The target was a tetracyclin repressor-like C-terminal domain-containing protein from Actinomycetes.

Target sequence: MAGAPRAVDGLRAFLMAPVGDPDGVAAQRGCLLANSTCELVTSDDEVRAEARRVYEETTALVAECVTRAQAEGDLPGHADPVETARALLAAQHGLMFTGRSGLGVEVLARTAQTLASQLLGEPADR

Starting minibinder sequence: MREDIIEAARIAADEGPPFPPSLSAKLKELAAMSEEEREEFLADSANVLMILAAFMMAGISPLGLRRMVRRYRRRRQ

Predicted complex (target, then binder):
Amino acid sequence: MAGAPRAVDGLRAFLMAPVGDPDGVAAQRGCLLANSTCELVTSDDEVRAEARRVYEETTALVAECVTRAQAEGDLPGHADPVETARALLAAQHGLMFTGRSGLGVEVLARTAQTLASQLLGEPADR
Amino acid sequence: MREDIIEAARIAADEGPPFPPSLSAKLKELAAMSEEEREEFLADSANVLMILAAFMMAGISPLGLRRMVRRYRRRRQ
């Protein structure tokens, strides 16, 4: 019965998502994503306002997960969940930006692992 | 955003093109659950975030998920 994820595992997957599959550079850029059933929006003011609201709602979801990880003993109980969530989102956005800059898969992966370690701690010794 | 992730997962399982294996497996697990099991599973923020992460690995942003759900609803009305 290995199925129930620990909350910190969800946080780690979320943070690492921009690294993706190393062979999937086109997936990150959308070139090979023939799976786009929604046409991602060209920029306009309505989309920008919606993106802000999506960011806020995503932050709240991540913060709920941080609170859960604290209760499970995987994150320090004294950290502010919302501030932690904002840090995770900032780190994830930085990984997306760095990945689009062509820095290299190895550098991106090491950077993501460093961010995960600093923000989420080392995986629990079991 | 939780509702968007849940609805996007349903849409992708029924009508989406092939996704990476990890996303397809998650969608299949959700489809096999009873309504009560699904509600319990998706009440857990960790599970919802894992599904979001899988979409993002496939190149679909949180904004993209919301737009996809909105477009789908308009066409089904």
């Amino acid at each position: 019965m290995a199925g129930a994820p620990r909350a910190v595992d969800g946080l780690r997957a979320f943070l690492m998502a921009p690294v993706g599959d190393p062979d999937g550079v086109a997936a990150q850029r959308g070139c090979l994503l023939a799976n786009s059933t929604c046409e991602l929006v060209t920029s306009d003011d309505e989309v920008r306002a919606e993106a802000r609201r999506v960011y806020e709602e995503t932050t709240a979801l991540v913060a709920e997960c941080v609170t859960r990880a604290q209760a499970e003993g995987d994150l320090p109980g004294h950290a502010d969940p919302v501030e932690t969530a904002r840090a995770l989102l900032a780190a994830q956005h930085g990984l997306m930006f760095t990945g689009r800059s062509g820095l290299g898969v190895e550098v991106l992966a090491r950077t993501a692992q460093t961010l995960a370690s600093q923000l989420l701690g080392e995986p629990a010794d079991r | 955003m939780r509702e968007d992730i849940i609805e996007a997962a349903r849409i992708a399982a029924d009508e989406g093109p092939p996704f990476p294996p990890s996303l397809s497996a998650k969608l299949k697990e959700l489809a096999a659950m009873s309504e009560e099991e699904r509600e319990e599973f998706l009440a857990d923020s960790a599970n919802v975030l894992m599904i979001l992460a899988a979409f993002m690995m496939a190149g679909i942003s949180p904004l993209g998920l919301r737009r996809m759900v909105r477009r789908y609803r308009r066409r089904r009305q």

All structures here were predicted, and every effect on binding was a computational judgment of the modelled interface, not a measurement.

## Mutant 1: p.Arg73Glu

The substitution p.Arg73Glu came out ahead of the starting design in the prediction. Binder position 73, in helix 5, made no lasting contact with the target as either arginine or glutamate. Reversing its charge may have eased repulsion within this arginine-rich helix, but the contacts themselves did not explain the gain. This mutant became the parent sequence.

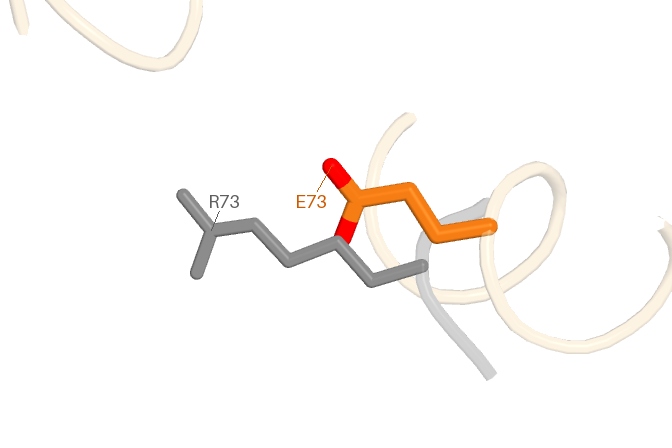
The p.Arg73Glu site, with the old side chain in gray and the new one in orange; target residues, blue in these close-ups, are too distant to appear. Here and below, any dashes link polar atoms that lie close in one sampled model; the text counts only contacts that most of the models share.

## Mutant 2: p.Met57Ala

With p.Met57Ala, predicted affinity was lower than for the parent sequence. Met57, in binder helix 4, had lain against target Ala17 and Gly20. Alanine kept only the Gly20 contact, and the binder settled into a different position. Such small target residues probably needed a long side chain to reach across and cover them. Met57 stayed.

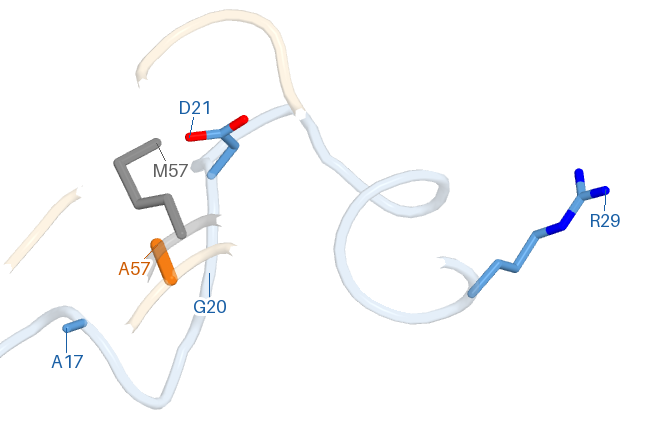
The p.Met57Ala substitution with target Ala17, Gly20, Asp21 and Arg29.

## Mutant 3: p.Leu49Glu

The substitution p.Leu49Glu was predicted to be damaging and was dropped. Leu49, in binder helix 4, filled a hydrophobic pocket formed by target Gly10, Leu11, Phe14, Leu61, Val62 and Cys65. Glutamate occupied the same site but lost Leu11. Burying a carboxylate among nonpolar groups is costly, which likely added to the poorer fit.

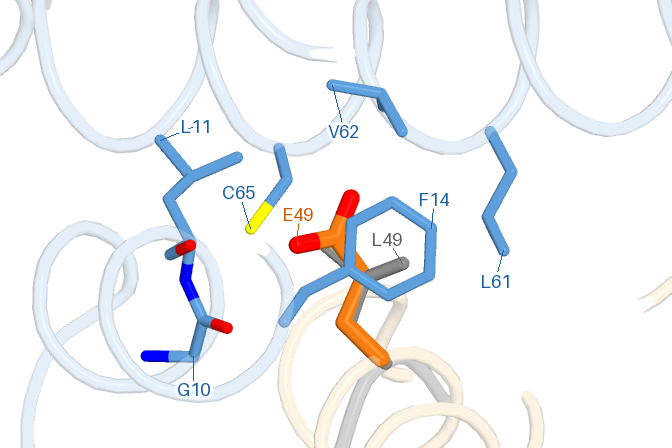
The p.Leu49Glu substitution among target Gly10, Leu11, Phe14, Leu61, Val62 and Cys65.

## Mutant 4: p.Leu49Met and p.Leu52Ile

Together, p.Leu49Met and p.Leu52Ile were inferior by the score, so both leucines remained. In binder helix 4, Ile52 rested on target Phe14 as the leucine had, while Met49 lost target Leu11, just as glutamate did. The pocket may have required leucine's branched shape as well as its hydrophobicity, although the isoleucine could also have been responsible.

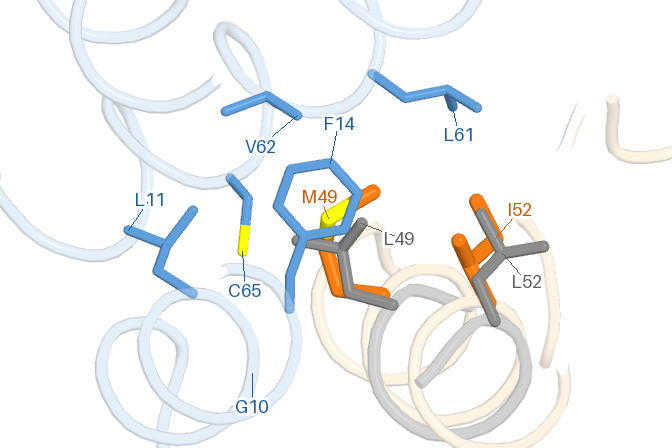
The p.Leu49Met and p.Leu52Ile substitutions with target Leu11, Phe14, Leu61 and their neighbors.

## Mutant 5: p.Met56Gln

The substitution p.Met56Gln was predicted to be tolerated, with no clear gain. Met56, in binder helix 4, had touched target Phe14, Gln92 and Met96. Glutamine instead met target Ala17 and hydrogen-bonded to Gln92, while binder residues 20 to 22 picked up contacts with target Asp23. These additions may have offset the lost nonpolar packing. The parent sequence was unchanged.

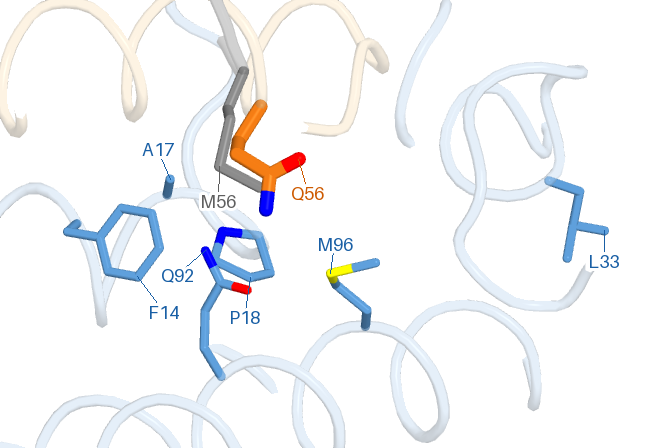
The p.Met56Gln substitution near target Phe14, Ala17, Gln92 and Met96.

## Mutant 6: p.Pro62Lys

The p.Pro62Lys mutant came out behind in the prediction. Pro62, in binder helix 5, had only grazed target Val54 and Thr58. Lysine reached target Phe14 and Thr58 and hydrogen-bonded to Gln92, but binder Met56 lost Phe14 and binder Ala53 lost target Ala13. The long, charged side chain seemed to intrude on the packing of helix 4, and proline was retained.

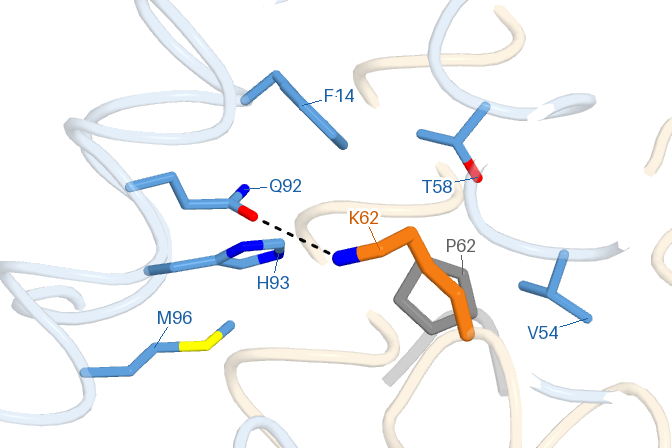
The p.Pro62Lys substitution with target Phe14, Val54, Thr58 and Gln92.

## Mutant 7: p.Met56Asp

Predicted affinity was essentially unchanged by p.Met56Asp, which was not adopted. Aspartate in binder helix 4 gave up methionine's contact with target Phe14, stayed against Met96 and hydrogen-bonded to Gln92. Since glutamine had behaved similarly, this position appeared to accept polar side chains able to pair with target Gln92.

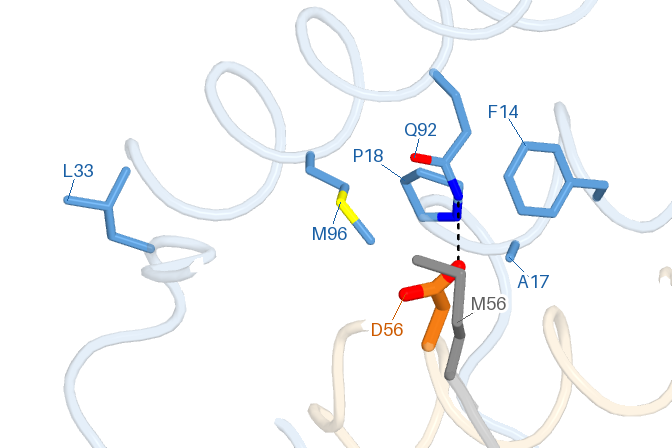
The p.Met56Asp substitution near target Phe14, Gln92 and Met96.

## Mutant 8: p.Arg2Ser

The substitution p.Arg2Ser was neutral by the score. Arg2, in binder helix 1, had formed a salt bridge with target Glu64, whereas serine found no regular partner. Either that bridge contributed little, as is common for exposed ion pairs, or new hydrogen bonds between binder Ser22 and target Asp23 compensated. The parent sequence kept its arginine.

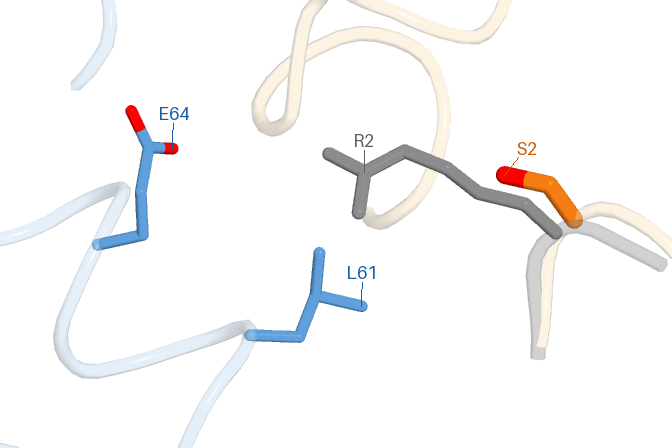
The p.Arg2Ser substitution beside target Leu61 and Glu64.

## Mutant 9: p.Arg66Ile and p.Arg67His

The combination of p.Arg66Ile and p.Arg67His was expected to hurt binding and was discarded. Arg66, in binder helix 5, had leaned on target Val54 while forming salt bridges with Glu50 and Glu57. Isoleucine preserved only the Val54 contact. Binder His67 gained a hydrogen bond to Glu50, where Arg67 had merely brushed target Leu40 and Val47. The lost salt bridges were the likelier cause, though neither substitution was tested alone.

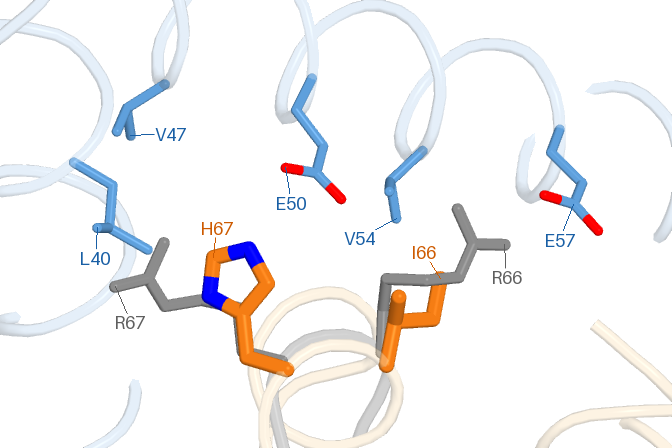
The p.Arg66Ile and p.Arg67His substitutions facing target Glu50, Val54 and Glu57.

## Mutant 10: p.Ile60Val and p.Arg70Glu

The mutant carrying p.Ile60Val and p.Arg70Glu was level with the parent sequence in the prediction and did not replace it. Binder loop residue 60 skimmed target Leu33 in either form. In binder helix 5, Arg70 had paired with target Glu50 but also lay near target Arg53. Glutamate traded both interactions for a like-charge approach to Glu50. Binder Arg67 took over the salt bridge, which may have cushioned the reversal.

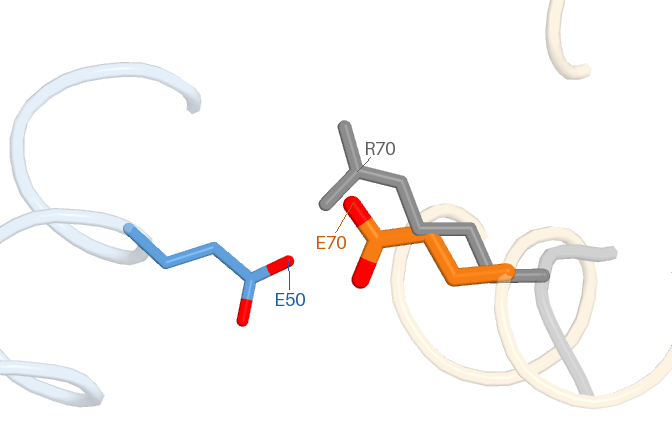
The p.Arg70Glu substitution next to target Glu50.

## Mutant 11: p.Ala25Glu

For p.Ala25Glu, predicted affinity was lower, and alanine was kept. Neither side chain at this position in binder helix 2 engaged the target consistently. Elsewhere, binder Ser45 lost target Cys65 and binder Met1 gained target Glu57, but these distant changes offered no clear explanation.

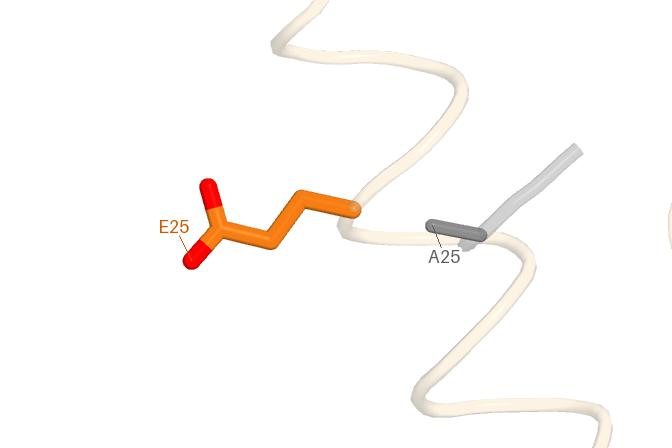
The p.Ala25Glu site, with no target residue near enough to show.

## Mutant 12: p.Ser45Ile and p.Ala46Glu

The pair p.Ser45Ile and p.Ala46Glu was inferior by the score and was not carried forward. In binder helix 4, Ile45 added contact with target Leu61 but lacked serine's hydrogen bond to the target Cys65 backbone. Alanine 46 had sat lightly against the target, whereas glutamate pressed on target Pro5 and Ala7, paired with Arg68 and approached the like-charged Glu72.

Meanwhile, binder Leu49 lost target Gly10 and Leu61. The added bulk may have levered this leucine partly out of its pocket.

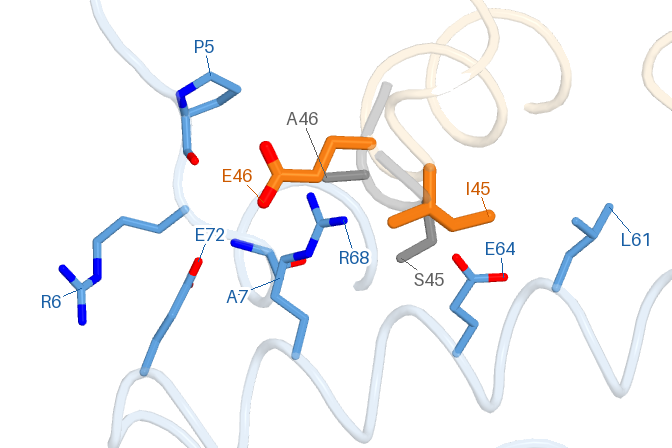
The p.Ser45Ile and p.Ala46Glu substitutions with target Pro5, Ala7, Leu61, Glu64, Arg68 and Glu72.

## Mutant 13: p.Leu63Glu and p.Arg70Pro

With p.Leu63Glu and p.Arg70Pro, the mutant came out far behind in the prediction and was rejected. Leu63, in binder helix 5, had covered target Glu50, Ala51 and Val54. Glutamate abandoned that patch for a salt bridge with target Arg53, binder Pro70 lost the arginine's link to Glu50, and the binder moved on the target. An acid facing an acidic surface and a proline inside a helix were both plausible causes.

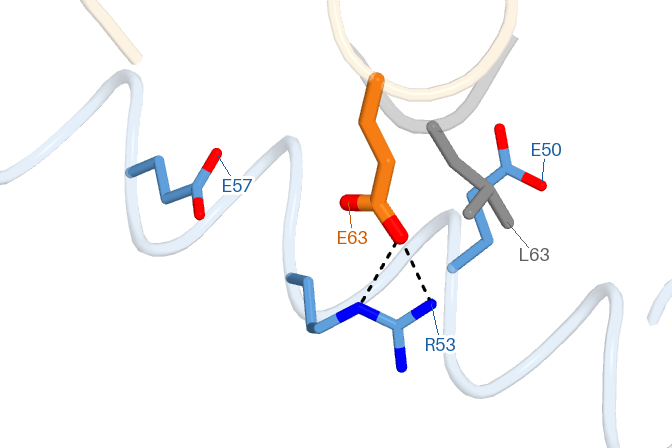
The p.Leu63Glu substitution with target Glu50, Arg53 and Glu57, with the old binder superposed on the new pose.

## Mutant 14: p.Leu63Arg and p.Arg67Lys

Combining p.Leu63Arg with p.Arg67Lys was predicted to be tolerated, leaving the parent sequence in place. In binder helix 5, Arg63 retained leucine's contacts with target Glu50 and Val54, lost Ala51 and added Ser36. Both Arg63 and Lys67 formed salt bridges with target Glu39. Arginine's aliphatic stem probably stood in for leucine while its charge suited the surroundings, without a net gain for the pair.

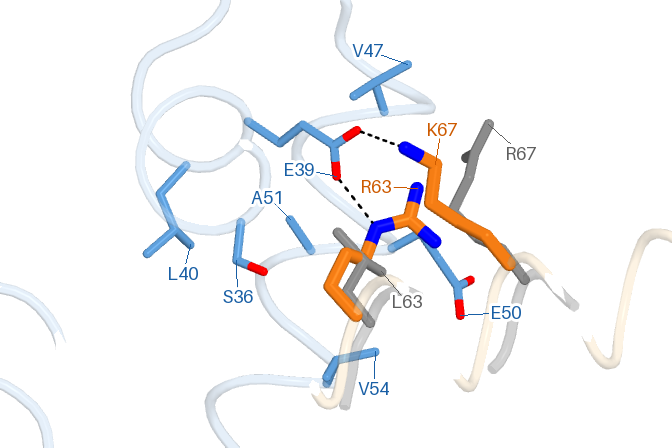
The p.Leu63Arg and p.Arg67Lys substitutions with target Ser36, Glu39, Glu50 and Val54.

## Mutant 15: p.Arg2Gly and p.Val48Trp

The substitutions p.Arg2Gly and p.Val48Trp were together predicted to be severely damaging, and neither was kept. Glycine in binder helix 1 removed the salt bridge to target Glu64. Trp48, in binder helix 4, touched only target Leu61, as valine had. Because serine had lost the same bridge harmlessly, suspicion fell on tryptophan's bulk, although glycine could also have loosened helix 1.

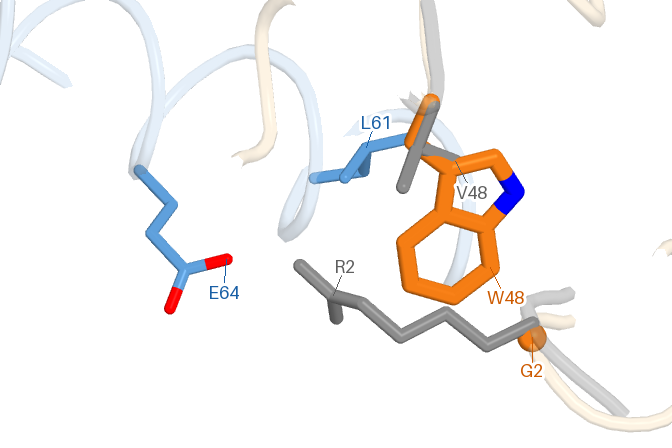
The p.Arg2Gly and p.Val48Trp substitutions beside target Leu61 and Glu64.

## Mutant 16: p.Val48Ile and p.Ser61Thr

Introducing p.Val48Ile and p.Ser61Thr was expected to hurt binding, so the parent sequence stood. In a binder loop, Thr61 lost serine's faint contact with target Leu33. Ile48 still met target Leu61, but its binder neighbors Leu49 and Ser45 lost target Leu61 and Cys65, respectively. As with tryptophan, this suggested little spare room at position 48, though both mutants had a second substitution.

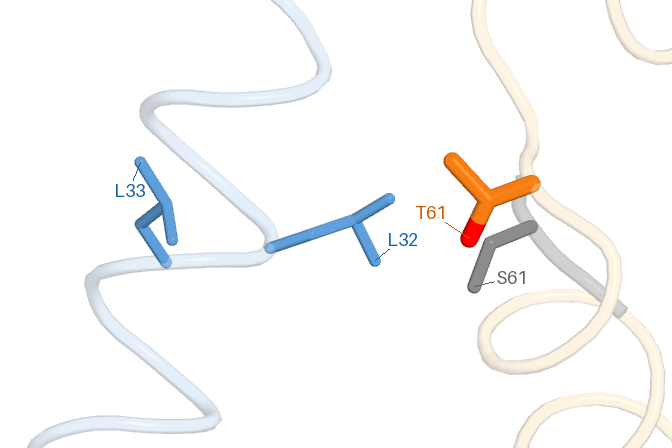
The p.Ser61Thr substitution near target Leu32 and Leu33.

## Mutant 17: p.Ala46Pro

The p.Ala46Pro mutant was inferior by the score and was set aside. Near the start of binder helix 4, proline made firmer contact than alanine with target Ala7 and Cys65 and reached Arg68, while binder Ser45 lost its packing against Cys65. As in the Glu46 mutant, more contact here accompanied a poorer prediction, suggesting that larger residues hindered the seating of the helix.

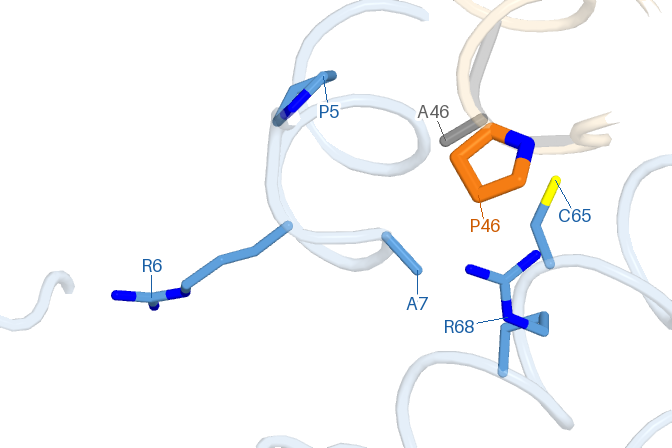
The p.Ala46Pro substitution with target Ala7, Cys65 and Arg68.

## Mutant 18: p.Ala46Gly and p.Leu63Phe

The mutant with p.Ala46Gly and p.Leu63Phe was superior by the score and became the parent sequence. In binder helix 5, Phe63 kept leucine's contacts with target Glu50, Ala51 and Val54 and extended to Ser36 and Val47. Gly46, in binder helix 4, touched the target only lightly, while binder Glu29, Met33 and Phe41 gained contact with target Met1. Broader coverage by the ring and extra room at position 46 could each have helped, and their effects were not separated.

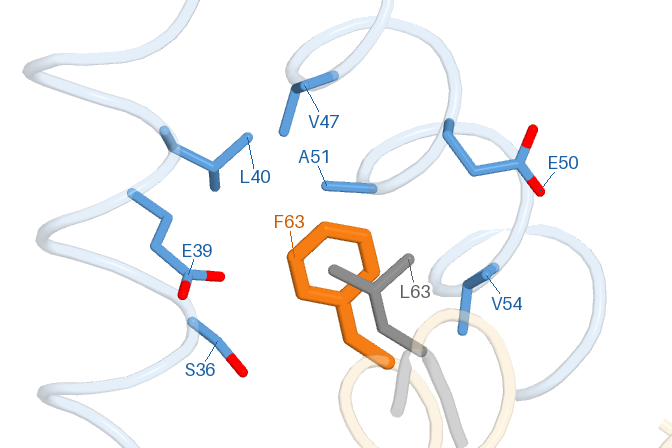
The p.Leu63Phe substitution with target Ser36, Val47, Glu50, Ala51 and Val54.

## The resulting design

The best design combined p.Ala46Gly, p.Leu63Phe and p.Arg73Glu. Its predicted affinity was far higher than that of the starting design, and its interface was modelled with confidence.

Final sequence: MREDIIEAARIAADEGPPFPPSLSAKLKELAAMSEEEREEFLADSGNVLMILAAFMMAGISPFGLRRMVRRYERRRQ

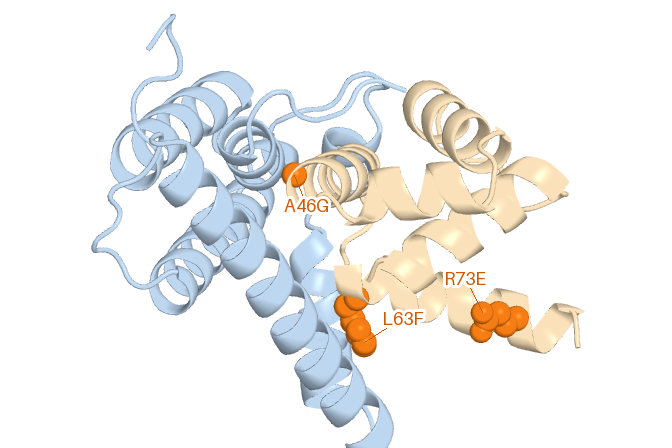
The final complex, with the target in pale blue, the binder in pale orange and the side chains that differ from the start as orange spheres.

## What the predictions favored

The predictions favored a closely fitted, nonpolar face on binder helix 4: leucine at 49 in the pocket around target Leu11, Phe14 and Leu61, and methionine at 57 reaching target Ala17 and Gly20. Small residues were preferred at binder positions 45, 46 and 48, though much of that evidence came from paired substitutions. Binder position 56 also accepted polar partners for target Gln92.

On binder helix 5, the best predictions had proline at 62, phenylalanine at 63 over target Val47, Ala51 and Val54, and arginine at 66 bridging target Glu50 and Glu57. Glutamate was favored at 73, away from the interface, while the salt bridges from binder Arg2 and Arg70 appeared replaceable.

The predictions argued against charge at binder position 49, shortening residue 57, lysine at 62, glutamate at 25, and glutamate at 63 combined with proline at 70. They also disfavored added bulk near the start of helix 4, even when it created new contacts.